# Mutating a minibinder against a Campylobacterales nuclease-domain protein

The target is a Phage-Barnase-EndoU-ColicinE5/D-RelE like nuclease 3 domain-containing protein from Campylobacterales.

Target sequence: MVNVQVNVYYRIGSQLNNGASMEELTKEEICIFVEKSITDRQYNDELLFLLPSKTIQRVKETLYFDLNSYQGVISSHSVRHVKKRHPDDLLYICEILEIIQKFSKVQKSITKDQKTGATLVSLEFYKKYDNETVKLVKLKVHREKRLELKTIFIKD

Starting binder sequence: NRFERVLRRLEEFARERVEAYKRTGDPRALRPVMFFIPIQLEDYGKKDPRRREAIEAVRRRFLAAVRQ

Predicted structure:
Amino acid sequence: MVNVQVNVYYRIGSQLNNGASMEELTKEEICIFVEKSITDRQYNDELLFLLPSKTIQRVKETLYFDLNSYQGVISSHSVRHVKKRHPDDLLYICEILEIIQKFSKVQKSITKDQKTGATLVSLEFYKKYDNETVKLVKLKVHREKRLELKTIFIKD
Amino acid sequence: NRFERVLRRLEEFARERVEAYKRTGDPRALRPVMFFIPIQLEDYGKKDPRRREAIEAVRRRFLAAVRQ
């Protein structure tokens, strides 16, 4: 019988306040954040990460939108939203960095918040897989240079 | 079909995580699989014994692959 030992290391908050070189956020770290957000409803935090340089480059080339100085954000709230609305797709939160680097299409979406009337800008990343399955990641753009996960799901 | 797609993706995820574990020696690579399999059992296996068995087969292959 295999006894799987789990050692949890995670980065929470700013991911190093002084801006020291933070290596790429790993799939493991994202998944652990997802696990904690789902298993403990009192766990309310944000996973901050540096946007990959390829993401910044490709979004600038495609949409003329400069993501330099933006931080990626995955909040416990957004994780729980995905679990509630798209539980089959929860595991794809772990793939967010791959999706936003290797997308086949990115577009800007402009909507209006029904509660406040404020204009909401989002970036939608589509990554194709075989059999024409598309993973959609929708990231909300904030005034404070945050690109926050809003939702993720497989589009038929 | 959605379940077949979910099952295939779960298996691919598990296989990739075993490969990462074998490459790095880091058991943290395996933890996400141990977390997501029970979620899929709850979502699909509760109502449908064939779907339950299919997900449990993924779990068994994952554990066997870890031991190789």

All structures and outcomes here are computed predictions, and none is confirmed by experiment.

## Step 1: A20F/D43R

Problem: Binder A20 has no steady contact, and binder D43 sits near the like-charged target D88. Is predicted binding worse or better with A20F/D43R?

Solution: Far better, and this becomes the running best. F20 rests against target E28, while R43 meets target P87 and forms a salt bridge with D88. Turning repulsion into attraction plausibly helps, though the added ring may contribute too.

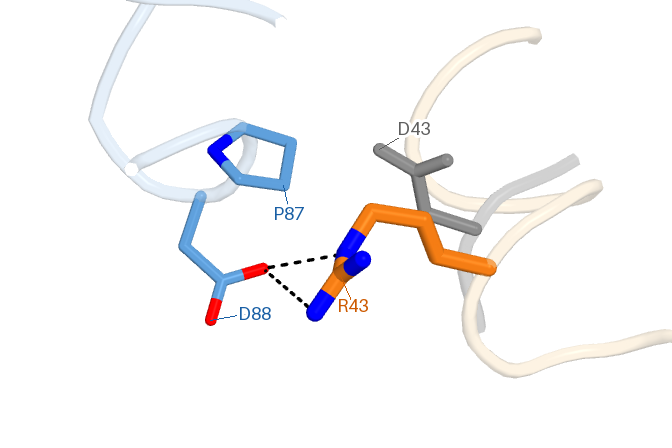
D43R beside target P87 and D88, with the old side chain gray, the new one orange and target residues blue. Here and below, any dashes link polar atoms that lie close in one sampled model; some don't hold up in repeat predictions, and the text doesn't count them.

## Step 2: F35I/I37F

Problem: On helix 2, binder F35 lies against target E35, I38 and T39, while I37 has no steady contact. Does F35I/I37F outperform the running best in predicted binding?

Solution: No, it underperforms and is dropped. I35 touches target C31, I32 and E35, and F37 finds no partner. Binder R17 and F20 lose hold of target E28, which may explain the cost.

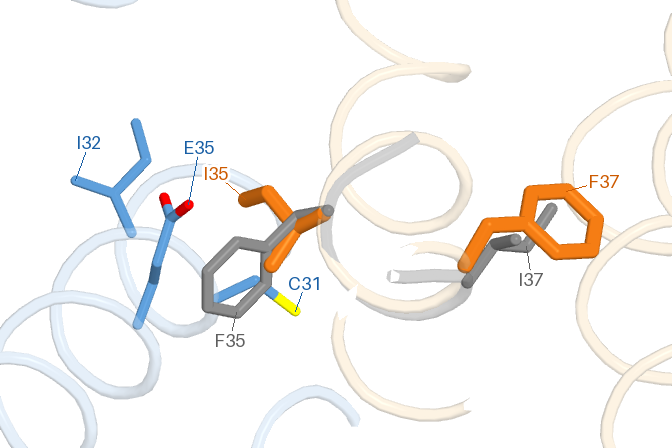
F35I/I37F near target C31, I32 and E35, with the old binder laid onto the new pose.

## Step 3: F35I

Problem: Judge F35I alone, replacing the same ring against target E35, I38 and T39: does predicted binding drop?

Solution: No, it holds steady, and the running best stays. The pose shifts, with I35 again meeting target C31, I32 and E35. The previous loss therefore seems to need I37F, alone or in combination.

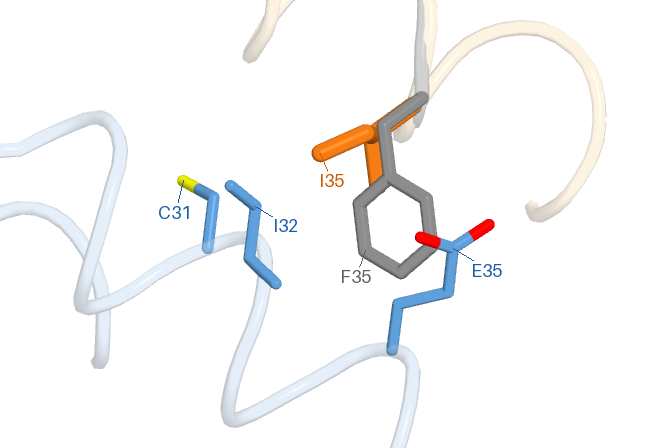
F35I near target C31, I32 and E35, with the old binder laid onto the new pose.

## Step 4: V6T

Problem: Binder V6, on helix 1, touches target D88. Any predicted benefit from V6T?

Solution: No benefit, no harm, so it is not adopted. Threonine keeps the contact, probably because it shares valine's size and branched shape.

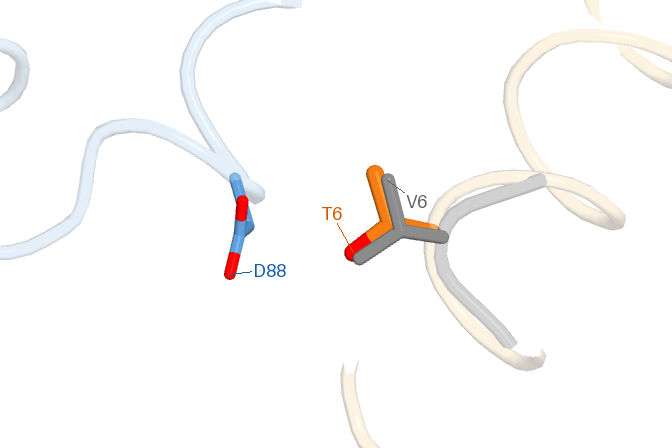
V6T beside target D88.

## Step 5: E12M

Problem: Binder E12, on helix 1, has no steady target contact. Make a call on E12M: keep, cut or indifferent?

Solution: Indifferent; predicted binding is flat, and E12 stays. Methionine only grazes target D130, suggesting a peripheral position.

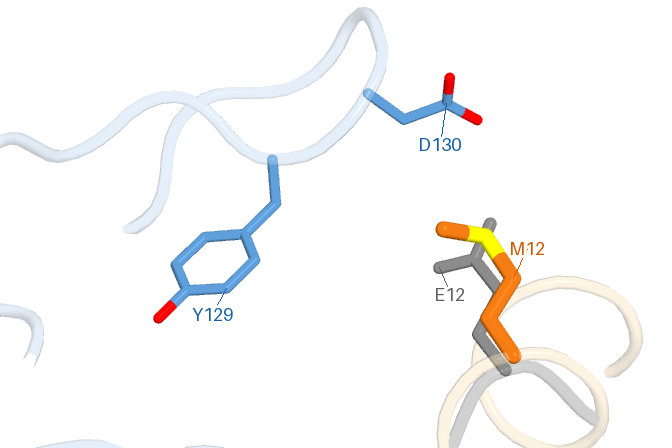
E12M near target Y129 and D130.

## Step 6: R9I/F13L

Problem: Binder R9 forms a salt bridge with target D89 and lies along Y92 and I154. Binder F13 contacts target L91 and C94. How does R9I/F13L compare with the running best in predicted affinity?

Solution: It falls far short and is discarded. The complex cannot be modelled reliably. Losing the charge or the ring could be responsible, but the two are not separated.

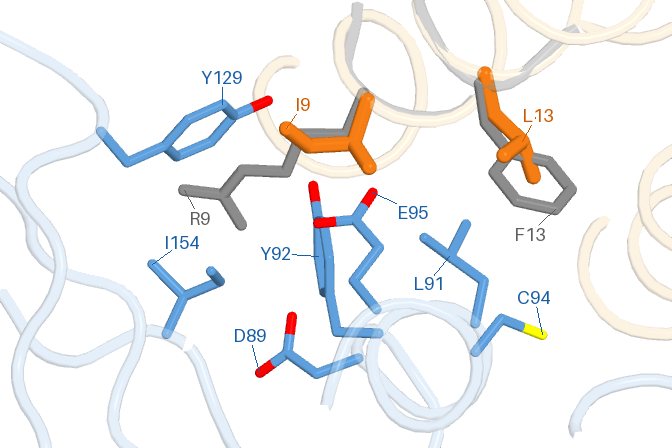
R9I/F13L laid onto the earlier pose, near target D89, L91, Y92, C94 and I154.

## Step 7: R43Q/Y44H

Problem: Binder R43 touches target P87 and pairs with D88, which binder Y44 both leans on and hydrogen-bonds. Is predicted binding worse or better with R43Q/Y44H?

Solution: Neither, and the running best stands. Q43 still touches target P87, H44 keeps the hydrogen bond, and binder Q40 gains one to the P87 backbone. Neutral polar contacts can apparently stand in for the salt bridge.

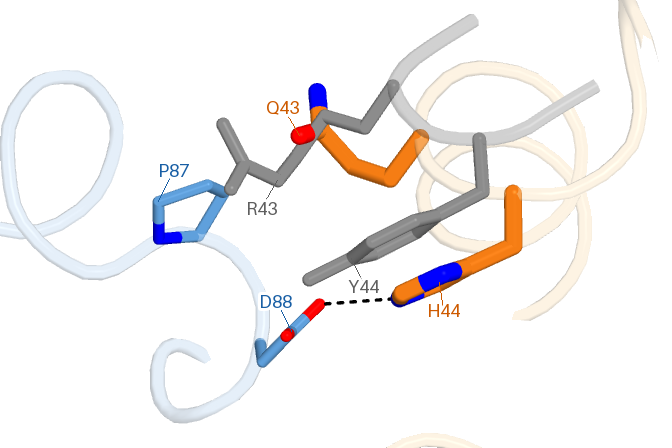
R43Q/Y44H beside target P87 and D88.

## Step 8: R17M

Problem: Binder R17, on helix 1, lies against the like-charged target K27 and forms a salt bridge with target E28. Is R17M predicted to outperform the running best?

Solution: No, it underperforms badly and is rejected. Methionine touches target E28 but cannot pair with its charge. The bridge seems worth more than relief from repulsion by K27.

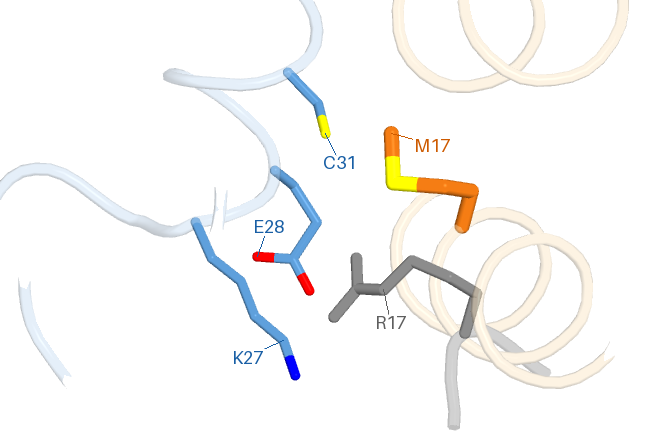
R17M near target K27, E28 and C31.

## Step 9: R2F/F36Y

Problem: Binder R2 forms a salt bridge with target D88, and binder F36 nestles among target V34, L90, L91 and C94. Judge R2F/F36Y: does predicted binding drop?

Solution: Yes, steeply, so both are dropped. No dependable pose emerges. A hydroxyl may be unwelcome in that hydrophobic patch, but the lost bridge could also be to blame.

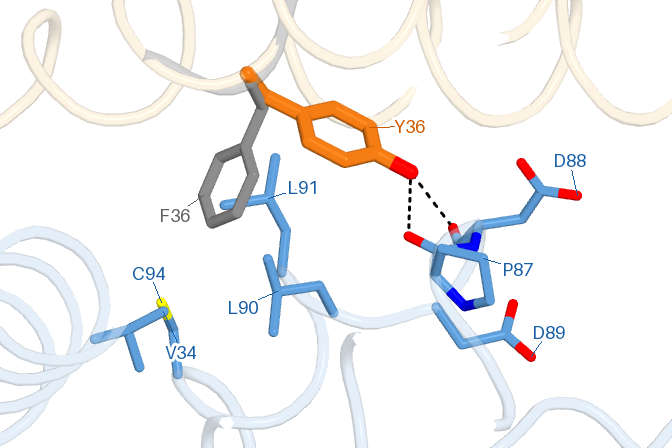
F36Y among target V34, L90, L91 and C94.

## Step 10: R17A

Problem: Binder R17 spans target K27 and E28. Any predicted benefit from shortening it with R17A?

Solution: None. It is a large liability, and R17 stays. Alanine makes no steady contact, and binder F13 loses target L91. Like methionine, it offers target E28 no positive partner, the likely common cause.

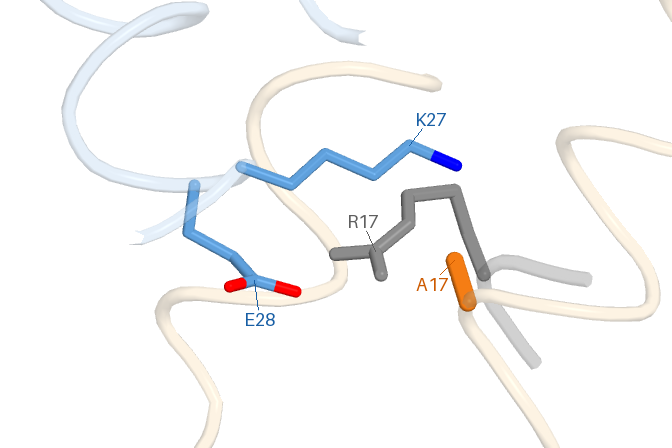
R17A near target K27 and E28.

## Step 11: R17D

Problem: R17D reverses the binder's charge beside target K27 and E28, where arginine pairs with E28. Keep, cut or indifferent?

Solution: Cut; predicted binding worsens sharply. D17 forms a salt bridge with target K27 but sits near the like-charged E28. All three replacements suggest that pairing with E28 is what counts here.

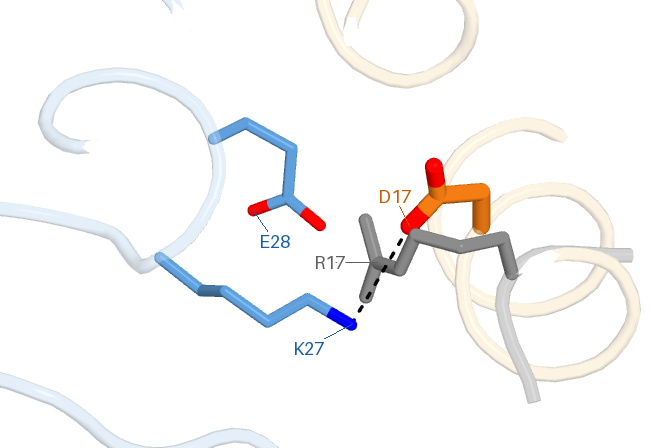
R17D near target K27 and E28.

## Step 12: R9W

Problem: Binder R9 reaches target D89, Y92 and I154. How does R9W compare with the running best in predicted affinity?

Solution: It falls far short and is set aside. Its placement on the target is uncertain. The rigid, bulky ring may not fit where a flexible arginine does.

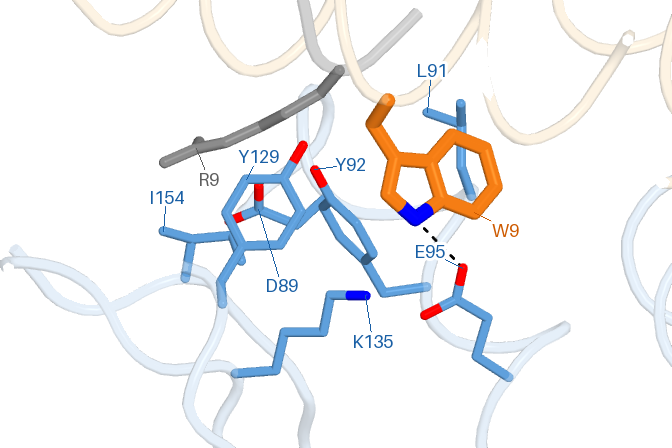
R9W near target D89, L91, Y92 and I154.

## Step 13: V6E

Problem: Binder V6 sits against target D88. Is predicted binding worse or better with V6E?

Solution: Far worse, so it is rejected. The model settles on no trustworthy arrangement. Since neutral threonine is tolerated, the likely trouble is a longer, negative side chain beside target D88 and D89.

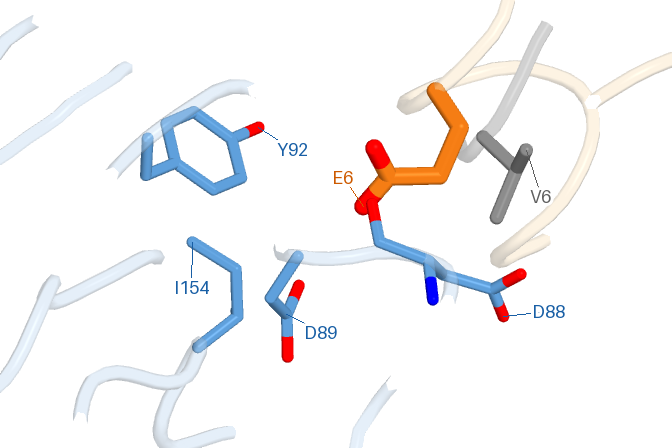
V6E near target D88, D89, Y92 and I154.

## Step 14: E16W/Q40R

Problem: Binder E16 forms a salt bridge with target K27, while binder Q40 brushes target P87 and D88. Is E16W/Q40R expected to bind better than the running best?

Solution: No, it does far worse and is discarded. Without a reliable pose, the contacts cannot explain the loss or assign it to either mutation.

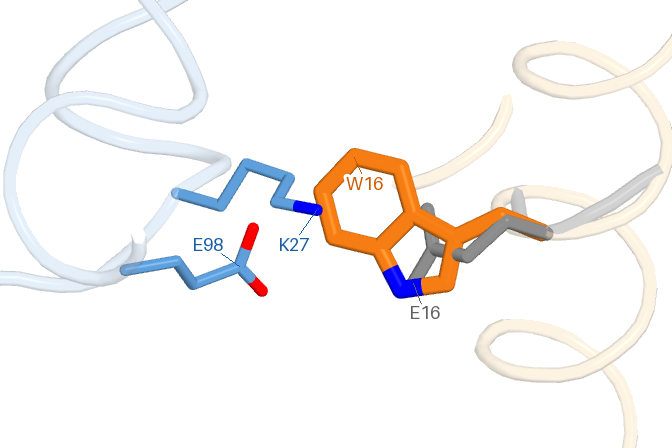
E16W laid onto the earlier pose, near target K27 and E98.

## Step 15: P32L

Problem: Binder P32, on helix 2, touches target C31. Judge P32L: does predicted binding drop?

Solution: No, it climbs, giving a new running best. Leucine reaches target C31, I32 and E35, and binder F13 also gains C31. The larger hydrophobic side chain probably covers this target helix better, and removing proline may steady the binder's own.

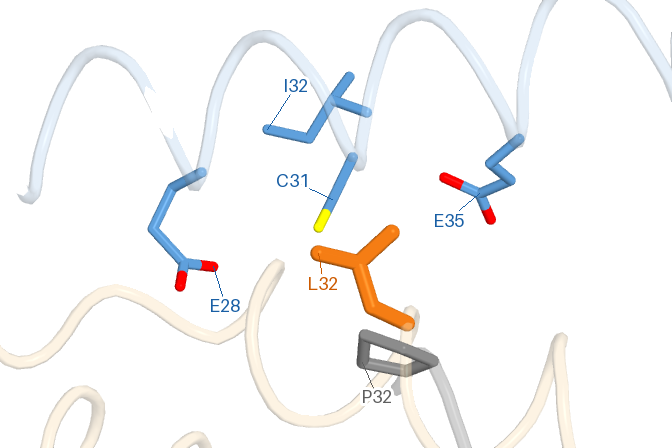
P32L beside target E28, C31, I32 and E35.

## Step 16: V6T/R9A/F36M/I39D

Problem: In the running best, binder V6 touches target D88. Binder R9 lies along target L91 and Y92, pairing with E95 near the like-charged K27. Binder F36 contacts target L90, L91 and C94, and binder I39 meets target K83. Any benefit from V6T/R9A/F36M/I39D?

Solution: Yes, a predicted benefit, and all four are carried forward. T6 keeps target D88, while A9 skims target L91, Y92 and Y129. M36 fits against target D88, L90 and L91, and D39 grazes target P87.

Flexible methionine may suit the leucine patch, and alanine may fit where larger substitutes do not, but no single mutation can take the credit. Arginine is evidently dispensable at binder position 9 in this setting.

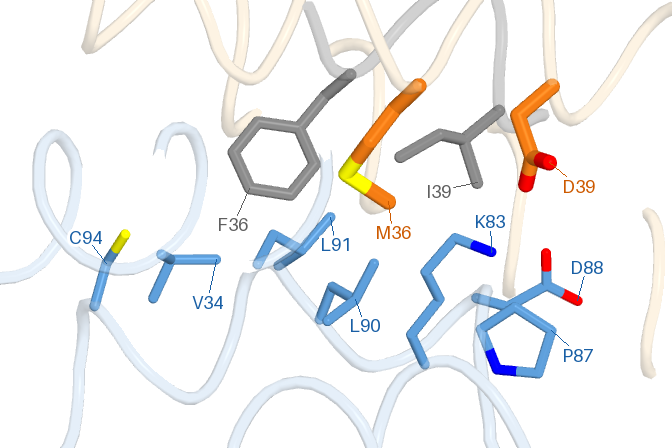
F36M/I39D near target K83, P87, D88, L90 and L91.

## Step 17: F13H/T24E

Problem: Binder F13 contacts target C31, L91 and C94, and binder T24 makes a backbone hydrogen bond with target N18. Keep, cut or indifferent on F13H/T24E?

Solution: Cut; predicted binding worsens. H13 retains target L91 and C94 but loses C31, and E24 has no steady partner. Either the more polar ring or the missing hydrogen bond could account for it.

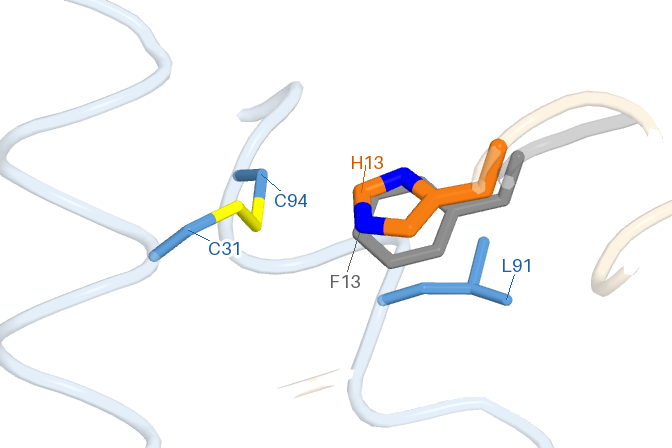
F13H near target C31, L91 and C94.

## Step 18: E16K

Problem: Binder E16 pairs with target K27. How does E16K compare with the running best in predicted affinity?

Solution: It matches closely and is not adopted. Lysine makes no steady contact, so this salt bridge appears expendable. That hints that step 14 reflects tryptophan's bulk or Q40R more than the lost charge.

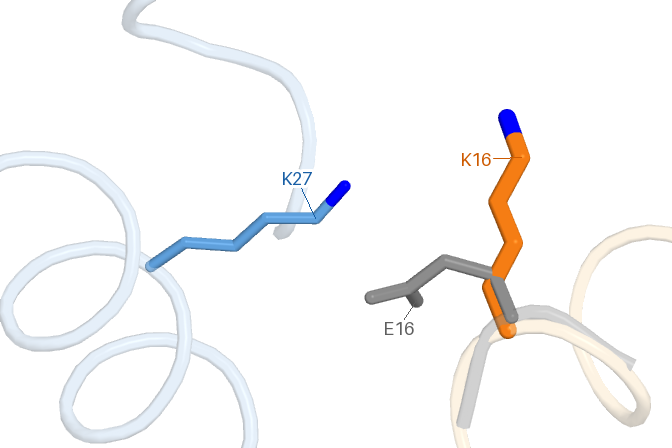
E16K near target K27.

## Step 19: T6V/R23L

Problem: Binder T6 touches target D88, and binder R23 forms a salt bridge with target E24. Is predicted binding worse or better with T6V/R23L?

Solution: Neither, so the running best is unchanged. V6 keeps target D88, and L23 settles against target A20. That hydrophobic contact may offset the bridge, or the bridge may matter little.

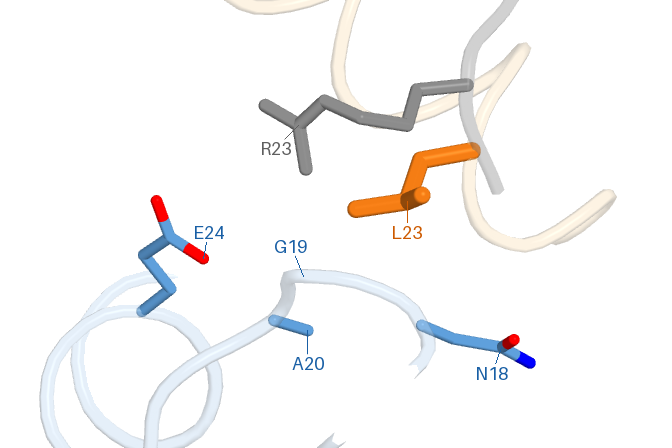
R23L near target N18, G19, A20 and E24.

## The best design

The overall best comes from step 16 and carries V6T/R9A/A20F/P32L/F36M/I39D/D43R. It is predicted to bind far better than the start, with a confidently modelled interface.

Final binder sequence: NRFERTLRALEEFARERVEFYKRTGDPRALRLVMFMIPDQLERYGKKDPRRREAIEAVRRRFLAAVRQ

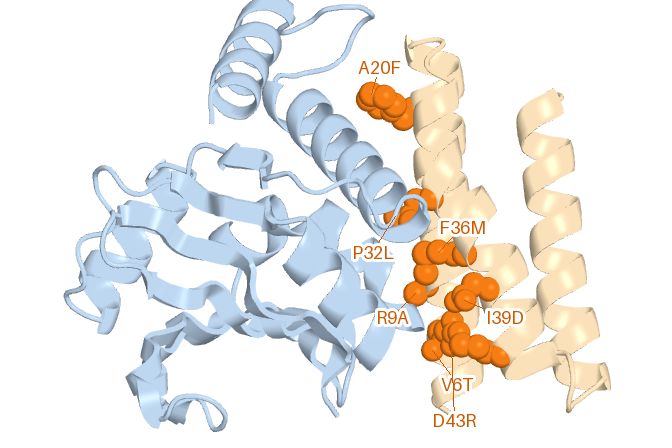
The final complex, with the target pale blue, the binder pale orange and side chains that differ from the start as orange spheres.

## What this target wants

The predictions favor hydrophobic cover for target C31, V34, L90, L91 and C94, supplied by binder F13, L32 and M36. Leucine at position 32 is the one gain isolated to a single mutation. Binder position 35, beside this patch, accepts phenylalanine or isoleucine. Variants with leucine or histidine at 13, or tyrosine at 36, fare worse, though each carries a second mutation.

Among charges, the predictions most clearly favor binder R17 paired with target E28, and disfavor methionine, alanine and aspartate there. Binder F20 also covers target E28, though its separate contribution is untested. The salt bridges from binder positions 16 and 23 appear optional.

Around target P87 and D88, the predictions favor positive or neutral binder residues: arginine or glutamine at 43, a hydrogen-bonding ring at 44, and valine or threonine at 6. Binder D39, at the rim, is tolerated within its group of mutations. The clearest other things to avoid are glutamate at binder position 6 and tryptophan at position 9.